Side-chain swaps in a nanobody against an archaeal ATPase

Target, an archaeal ATPase (possibly a single domain): MCLWVPEVTVVKRDGSREPFIYEKVVVSCLKAGATLEAARRIATKVLARLIAEDRKEVAAKELTRWILGMLREENEEWYRNWVVFDRAVKRRKTEEELKQREERG

Starting nanobody, numbered sequentially: QVQLVESGGGLVQSGDSLRLSCTASGRDIYFYSMGWYRQAPGKRRELVADIYKSGTADYADSVKGRFTISRDNTKDTVYLQMNSLKPEDTAVYYCNAFDDSNFTVYWGKGTQVTVSS

Structure prediction before any mutation:
């Protein structure tokens, strides 16, 4: 029996890749208004699922869907807060990408 | 180390109910998050239901409203009540225990559930 922590890659919509970070999930849940206990519980379940499904990679979209489902089950307000935050971040990123293309073009 | 043994699987008809049990030995399930996963032939093993140490439960969308997970720490047993079974629920069902102190997953051997039309 060995102690191990899986290495999982998060693949974003634009194809960019970053490591899965347990603490990033915790912080994201806290930003949505979750208690620390709930945030850790959700992050632990995400990690447990990645291990259980033997995932080497996970789409960021898929990961977000899992976390949102768990937030909603715990507290609808936390779910709504996340959705508002995520939409705002995506809008800014899209605007930045359009500006970059314009400058390069 | 914890050892997990599932029971209660079988062949049933669409619309029937089954109750799966998962009994742990070696260590108290109080220390673990517990869950049920399933795997149909040719498919990825997928989450069915999780239950926290606190008793709070979480479910896959495909089974919400039909399945109920519960735990009895005094008996070191986790249950999955499966109602309104459908042919697409056919799979081997695995119990698992997750130790968040060392990120270790323990698996049972699985129990077959087959739902005929």
């Amino acid at each position: 029996m060995c102690l191990w922590v899986p290495e999982v890659t998060v693949v974003k919509r634009d194809g960019s890749r970053e490591p899965f970070i347990y603490e990033k999930v915790v912080v994201s849940c806290l930003k949505a208004g979750a208690t620390l206990e709930a945030a850790r519980r959700i992050a632990t379940k995400v990690l447990a699922r990645l291990i259980a499904e033997d995932r080497k990679e996970v789409a960021a979209k898929e990961l977000t869907r899992w976390i949102l489902g768990m937030l909603r089950e715990e507290n609808e307000e936390w779910y709504r807060n996340w959705v508002v935050f995520d939409r705002a971040v995506k809008r800014r990123k899209t605007e930045e990408e359009l500006k970059q293309r314009e400058e390069r073009g | 180390q914890v050892q997990l043994v599932e029971s209660g699987g079988g062949l049933v008809q669409s619309g029937d109910s089954l109750r799966l049990s998962c009994t742990a030995s070696g260590r108290d399930i109080y220390f673990y998050s517990m869950g049920w996963y399933r795997q149909a032939p040719g498919k990825r093993r997928e989450l069915v239901a999780d239950i926290y140490k606190s008793g709070t439960a979480d479910y896959a969308d495909s089974v919400k409203g039909r399945f109920t997970i519960s735990r009895d720490n005094t008996k070191d047993t986790v249950y999955l009540q499966m109602n309104s079974l459908k042919p697409e629920d056919t799979a081997v069902y695995y119990c698992n225990a997750f130790d968040d102190s060392n990120f270790t997953v323990y698996w049972g051997k699985g129990t077959q559930v087959t739902v005929s039309s």

Nothing here was measured; both the structures and the effects on binding are computed predictions.

1. Q: With the starting nanobody as the template, what does I51R + T104L do? A: Predicted binding is about the same, so the template stays. Neither position holds a steady target contact before or after. The pose shifts, bringing binder S33, Y52 and D100 to target K45, M70 and R41 respectively, without net benefit.

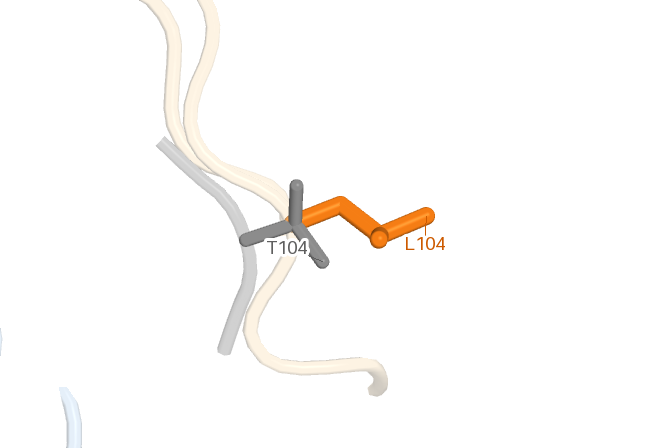
T104L, with the old binder laid onto the new pose: old side chain gray, new orange, and no target residue (otherwise blue) near enough to draw. Each close-up shows one of several predicted models, with close polar atoms joined by dashes; only those that persist from model to model count as bonds in the text.

2. Q: Does D100S, in CDR3, matter? A: It is predicted to leave binding much as it was, and is not kept. Aspartate rests against target T44 while serine only grazes it, suggesting that this contact contributes little.

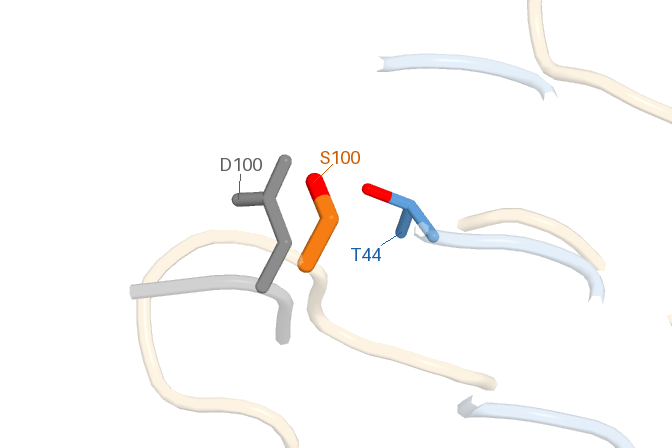
D100S beside target T44.

3. Q: What about D58N + F103L? A: Modelled binding holds level, and the template stands. In CDR2, asparagine skims target K45, M70 and E73, as aspartate did. In CDR3, leucine keeps phenylalanine's contact with target L47 and adds W4, so one hydrophobic side chain seems able to replace another.

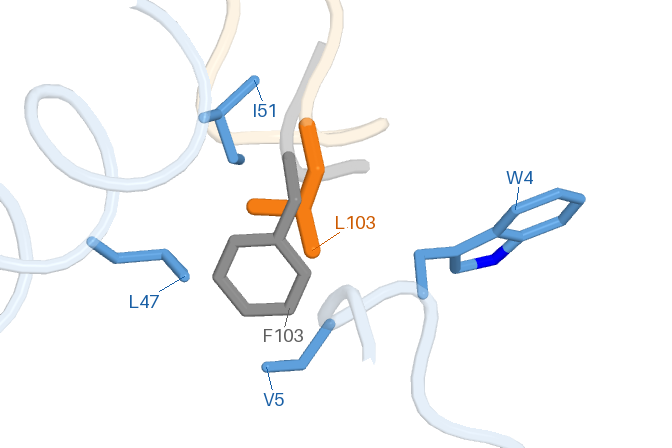
F103L with target W4, V5, L47 and I51.

4. Q: How does Y52S + T56N, in CDR2, fare? A: It is predicted to improve binding greatly and becomes the template. Binder Y52 lay against target R41 and K45; serine keeps only R41. Binder T56 had no steady partner, whereas asparagine meets R41 and makes a backbone hydrogen bond with K45. Binder D58 settles against target K45 and M70, and binder R45 hydrogen-bonds to the backbone of target A52, though binder R44 leaves target E53. Removing the ring may let the loop sit closer, but neither swap is tested alone.

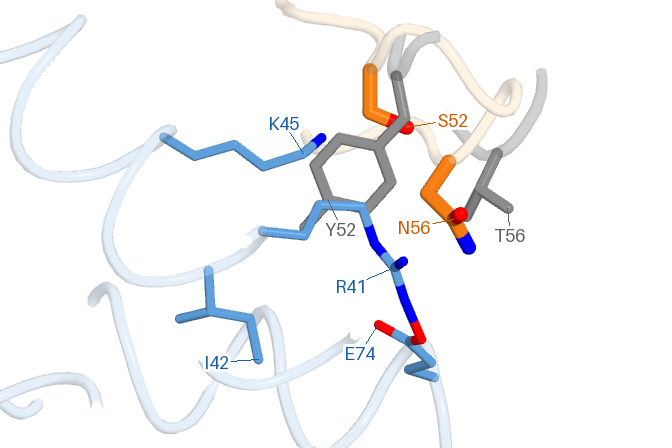
Y52S + T56N with target R41, I42, K45 and E74.

5. Q: What follows from S33V in CDR1? A: The swap is predicted to impair binding and is dropped. Serine had no lasting contact, and valine just brushes target T44. Binder R45 loses its bond to target A52, and binder D58 its packing against target K45, perhaps because this template has to reseat itself.

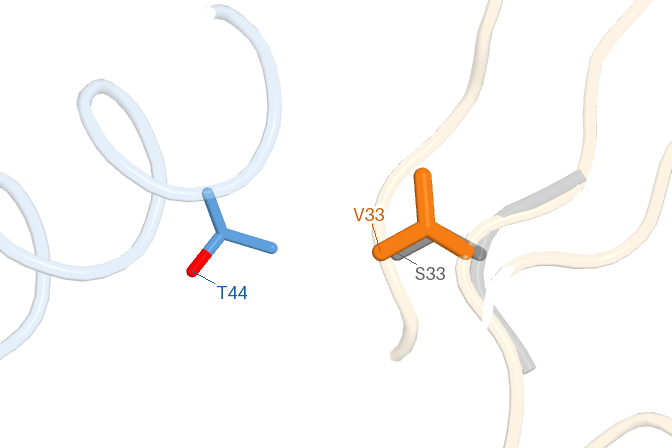
S33V beside target T44.

6. Q: What is the effect of D58Y + F98I? A: Predicted binding is impaired, so the template stays. Tyrosine at 58 lies against target G69 and M70 but gives up the salt bridge to K45. In CDR3, F98 spanned target T44, A48 and I51, while isoleucine reaches only A48. Either loss could be responsible, and binder F103 picking up T44 does not compensate.

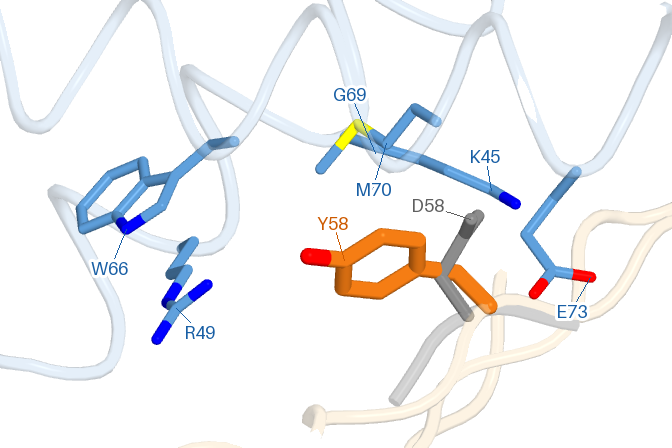
D58Y among target K45, G69, M70 and E73.

7. Q: Suppose two side chains each gain a methylene, as in N56Q + D58E? A: This is predicted to impair binding severely and is discarded. Binder N56 and D58 together engaged target R41, K45 and M70. The variant cannot be placed reliably, so disturbed polar geometry around K45 is only a guess.

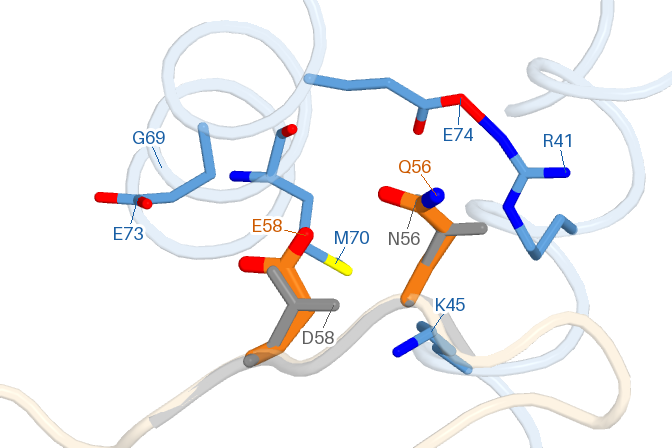
N56Q + D58E laid onto the earlier pose, near target R41, K45, M70 and E74.

8. Q: How does S52P + N56S + F103N compare? A: Modelled binding is greatly impaired, and the template is retained. The original residues met target R41, K45 and L47; no trustworthy pose shows the new ones. Proline may distort CDR2, or asparagine may suit hydrophobic L47 poorly, but the three effects cannot be separated.

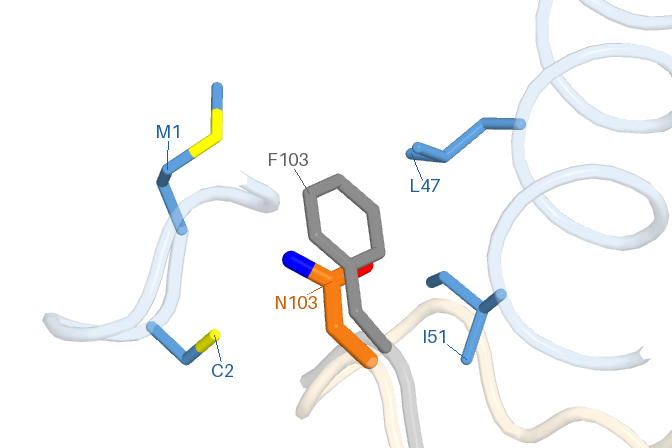
F103N overlaid on the earlier pose, with target M1, C2, L47 and I51.

9. Q: What comes of S52Q + D58V + F98V? A: The set is expected to impair binding sharply and is rejected. Its pose is uncertain. Valine cannot reproduce the salt bridge from binder D58 to target K45, and is probably too short at 98 to span target T44, A48 and I51. Glutamine at 52, by target R41, may also contribute.

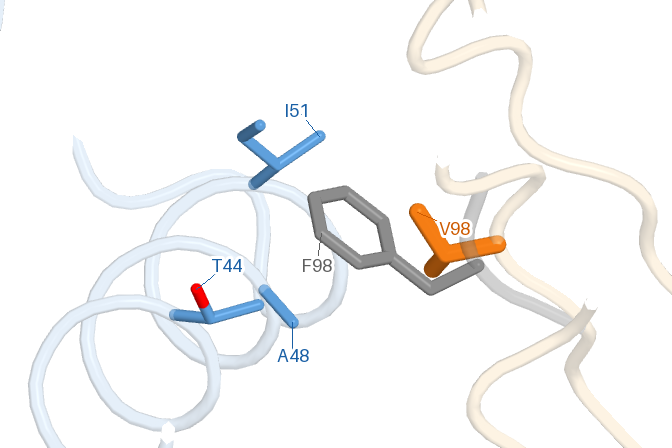
F98V on the earlier pose, with target T44, A48 and I51.

10. Q: And D50R + S52I + D100E? A: These swaps impair predicted binding and are not kept. In CDR2, arginine trades D50's salt bridge with target K45 for a hydrogen bond to its backbone, bringing like charges together. Isoleucine at 52 adds K45 to its R41 contact, and glutamate at 100 leans on target T44. Binder N56 loses its hold on R41 and K45, and binder R45 its bond to target A52. Repulsion or crowding around K45 is a plausible cause.

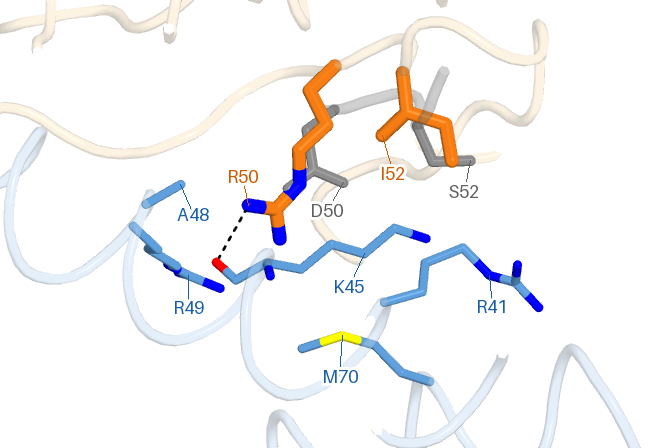
D50R + S52I with target R41, K45, A48, R49 and M70.

11. Q: What does S54D + A57T + F103I do? A: It is predicted to impair binding heavily, leaving the template in place. In CDR2, S54 only grazed target E37 and R41, and binder A57 target K45, while binder F103 rested on target L47. Without a dependable new pose, the contacts do not identify the cause.

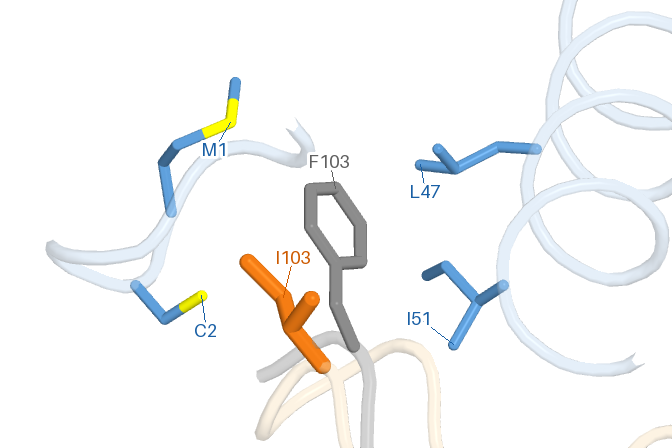
F103I laid onto the earlier pose, with target M1, C2, L47 and I51.

12. Q: Does adding a hydroxyl through F103Y make a difference? A: Computed binding is essentially unchanged, and the template keeps phenylalanine. Tyrosine retains target L47 and also reaches L3 and V5. The patch appears to accept either ring, and extra contacts need not bring a gain.

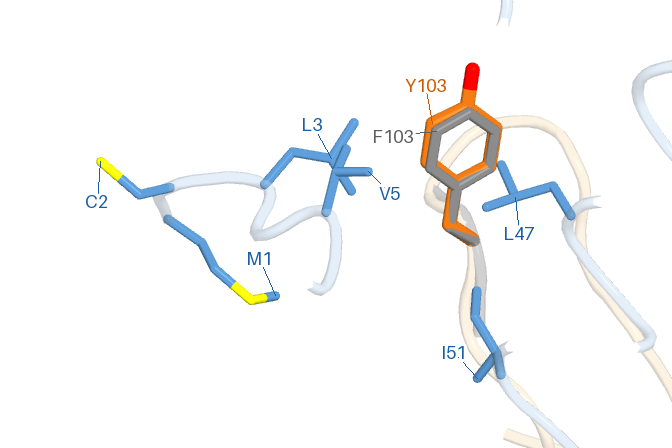
F103Y with target L3, V5, L47 and I51.

13. Q: What happens with F98K? A: Lysine is predicted to impair binding drastically and is dropped. No reliable pose emerges. The ring covered target T44, A48 and I51, a largely nonpolar surface that probably cannot repay the cost of burying a charge.

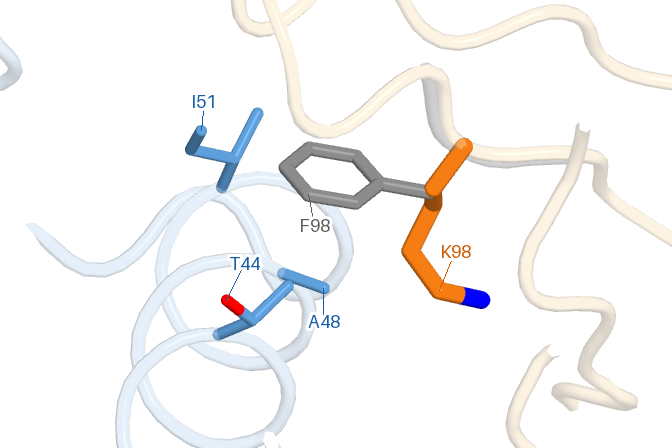
F98K overlaid on the earlier pose, with target T44, A48 and I51.

14. Q: How does S54D behave alone? A: It greatly impairs predicted binding, so the template is unchanged. Serine lightly touched target E37 and R41, and the variant has no clear placement. Aspartate could be repelled by E37 or drawn to R41; with the loop as it stands, repulsion may dominate. This swap could suffice to explain trial 11.

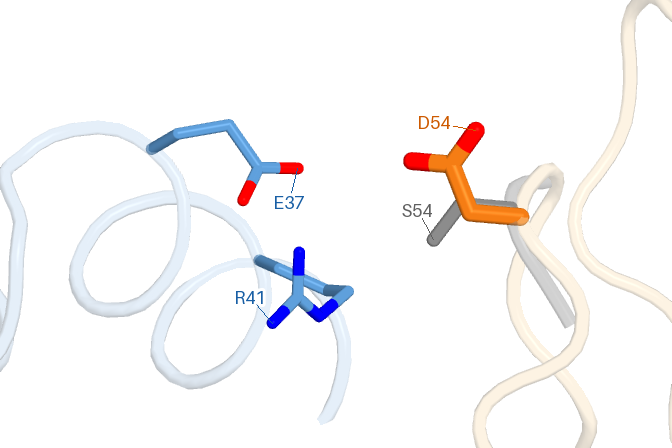
S54D on the earlier pose, with target E37 and R41.

15. Q: What does D100L change? A: It is predicted to improve binding, and the variant becomes the template. Aspartate hardly reached target T44, whereas leucine lies against target Y22. Binder K64 gains a salt bridge to target E73 and binder F103 meets target P6, while binder R44 stops packing against target R55. Since serine made no difference earlier, hydrophobic contact is a likelier explanation than charge removal alone.

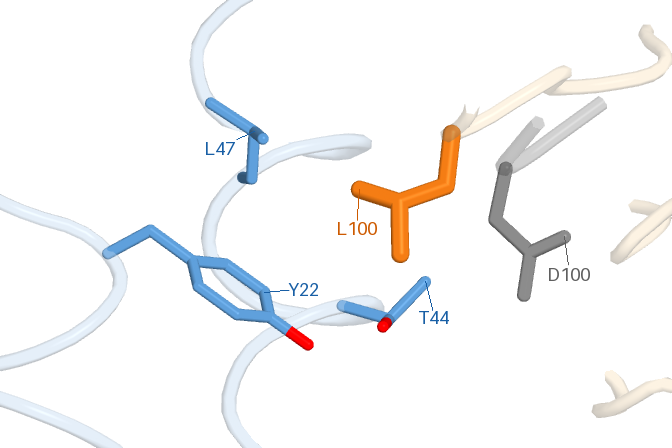
D100L with target Y22, T44 and L47.

16. Q: Where does S54D + N56Y + D58S lead? A: Predicted binding improves, and all three swaps enter the template. Position 54 goes from grazing target R41 to forming a salt bridge with it. Tyrosine at 56 loses one hydrogen bond to target K45 but keeps the backbone one, stays against R41 and adds target E74. Serine at 58 remains on target M70 and hydrogen-bonds to K45. The altered neighbors, or binder L100, may let D54 pair with R41 as it apparently could not in trial 14.

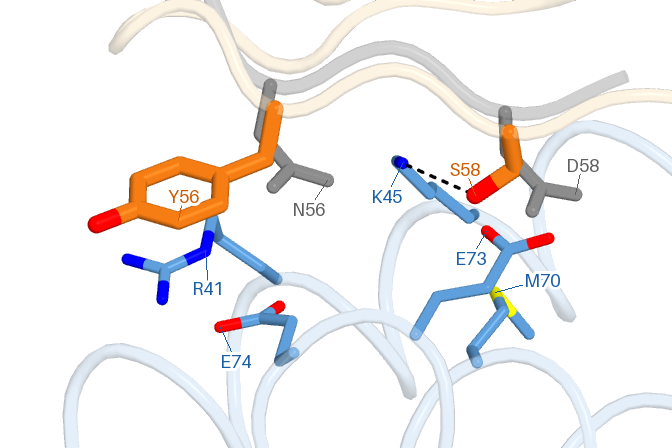
N56Y + D58S with target R41, K45, M70, E73 and E74.

17. Q: What does S33V do on this template? A: Binding is predicted to stay about level, and the swap is not kept. Serine skimmed target T44; valine skims T44 and K45, and binder L100 also settles on T44. The penalty in trial 5 therefore seems to depend on the surrounding residues.

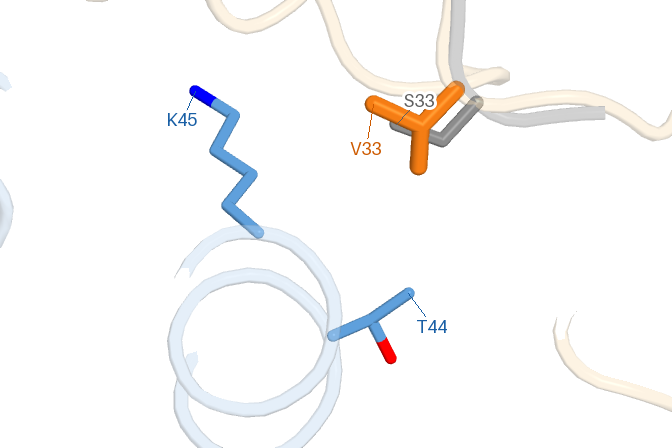
S33V beside target T44 and K45.

The best design is the template from trial 16. It carries Y52S + S54D + T56Y + D58S + D100L, which together are predicted to improve binding greatly over the start.

Its sequence: QVQLVESGGGLVQSGDSLRLSCTASGRDIYFYSMGWYRQAPGKRRELVADISKDGYASYADSVKGRFTISRDNTKDTVYLQMNSLKPEDTAVYYCNAFDLSNFTVYWGKGTQVTVSS

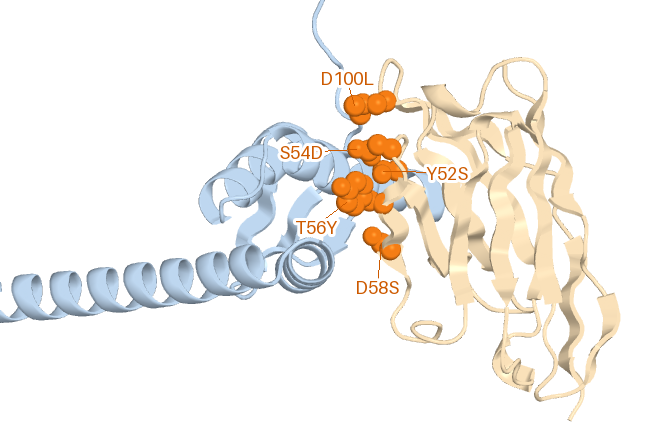
The final complex, with the target pale blue, the binder pale orange and side chains that differ from the start as orange spheres.

The predictions favor a CDR2 fitted around target R41 and K45. Binder D50 and D54 supply complementary charges, small polar S52 and S58 sit beside them, and Y56 offers a ring to R41 and target E74. D54 is favored only in combination, here with Y56, S58 and L100.

In CDR3, they favor hydrophobic side chains: F98 over target T44, L47, A48 and I51, L100 against target Y22, a ring or possibly leucine at 103 by target L47, and V105 on target I51. Binder framework residues Y37, L47 and W107 cover target R49, A52 and E53, and binder K64 pairs with target E73, though neither these nor V105 were varied.

The predictions argue against lysine at binder position 98 and against introducing D54 on its own. Less certainly, because the swaps came in groups, they disfavor smaller side chains at 98, arginine at 50, asparagine at 103, and bulky residues at 52 or 58.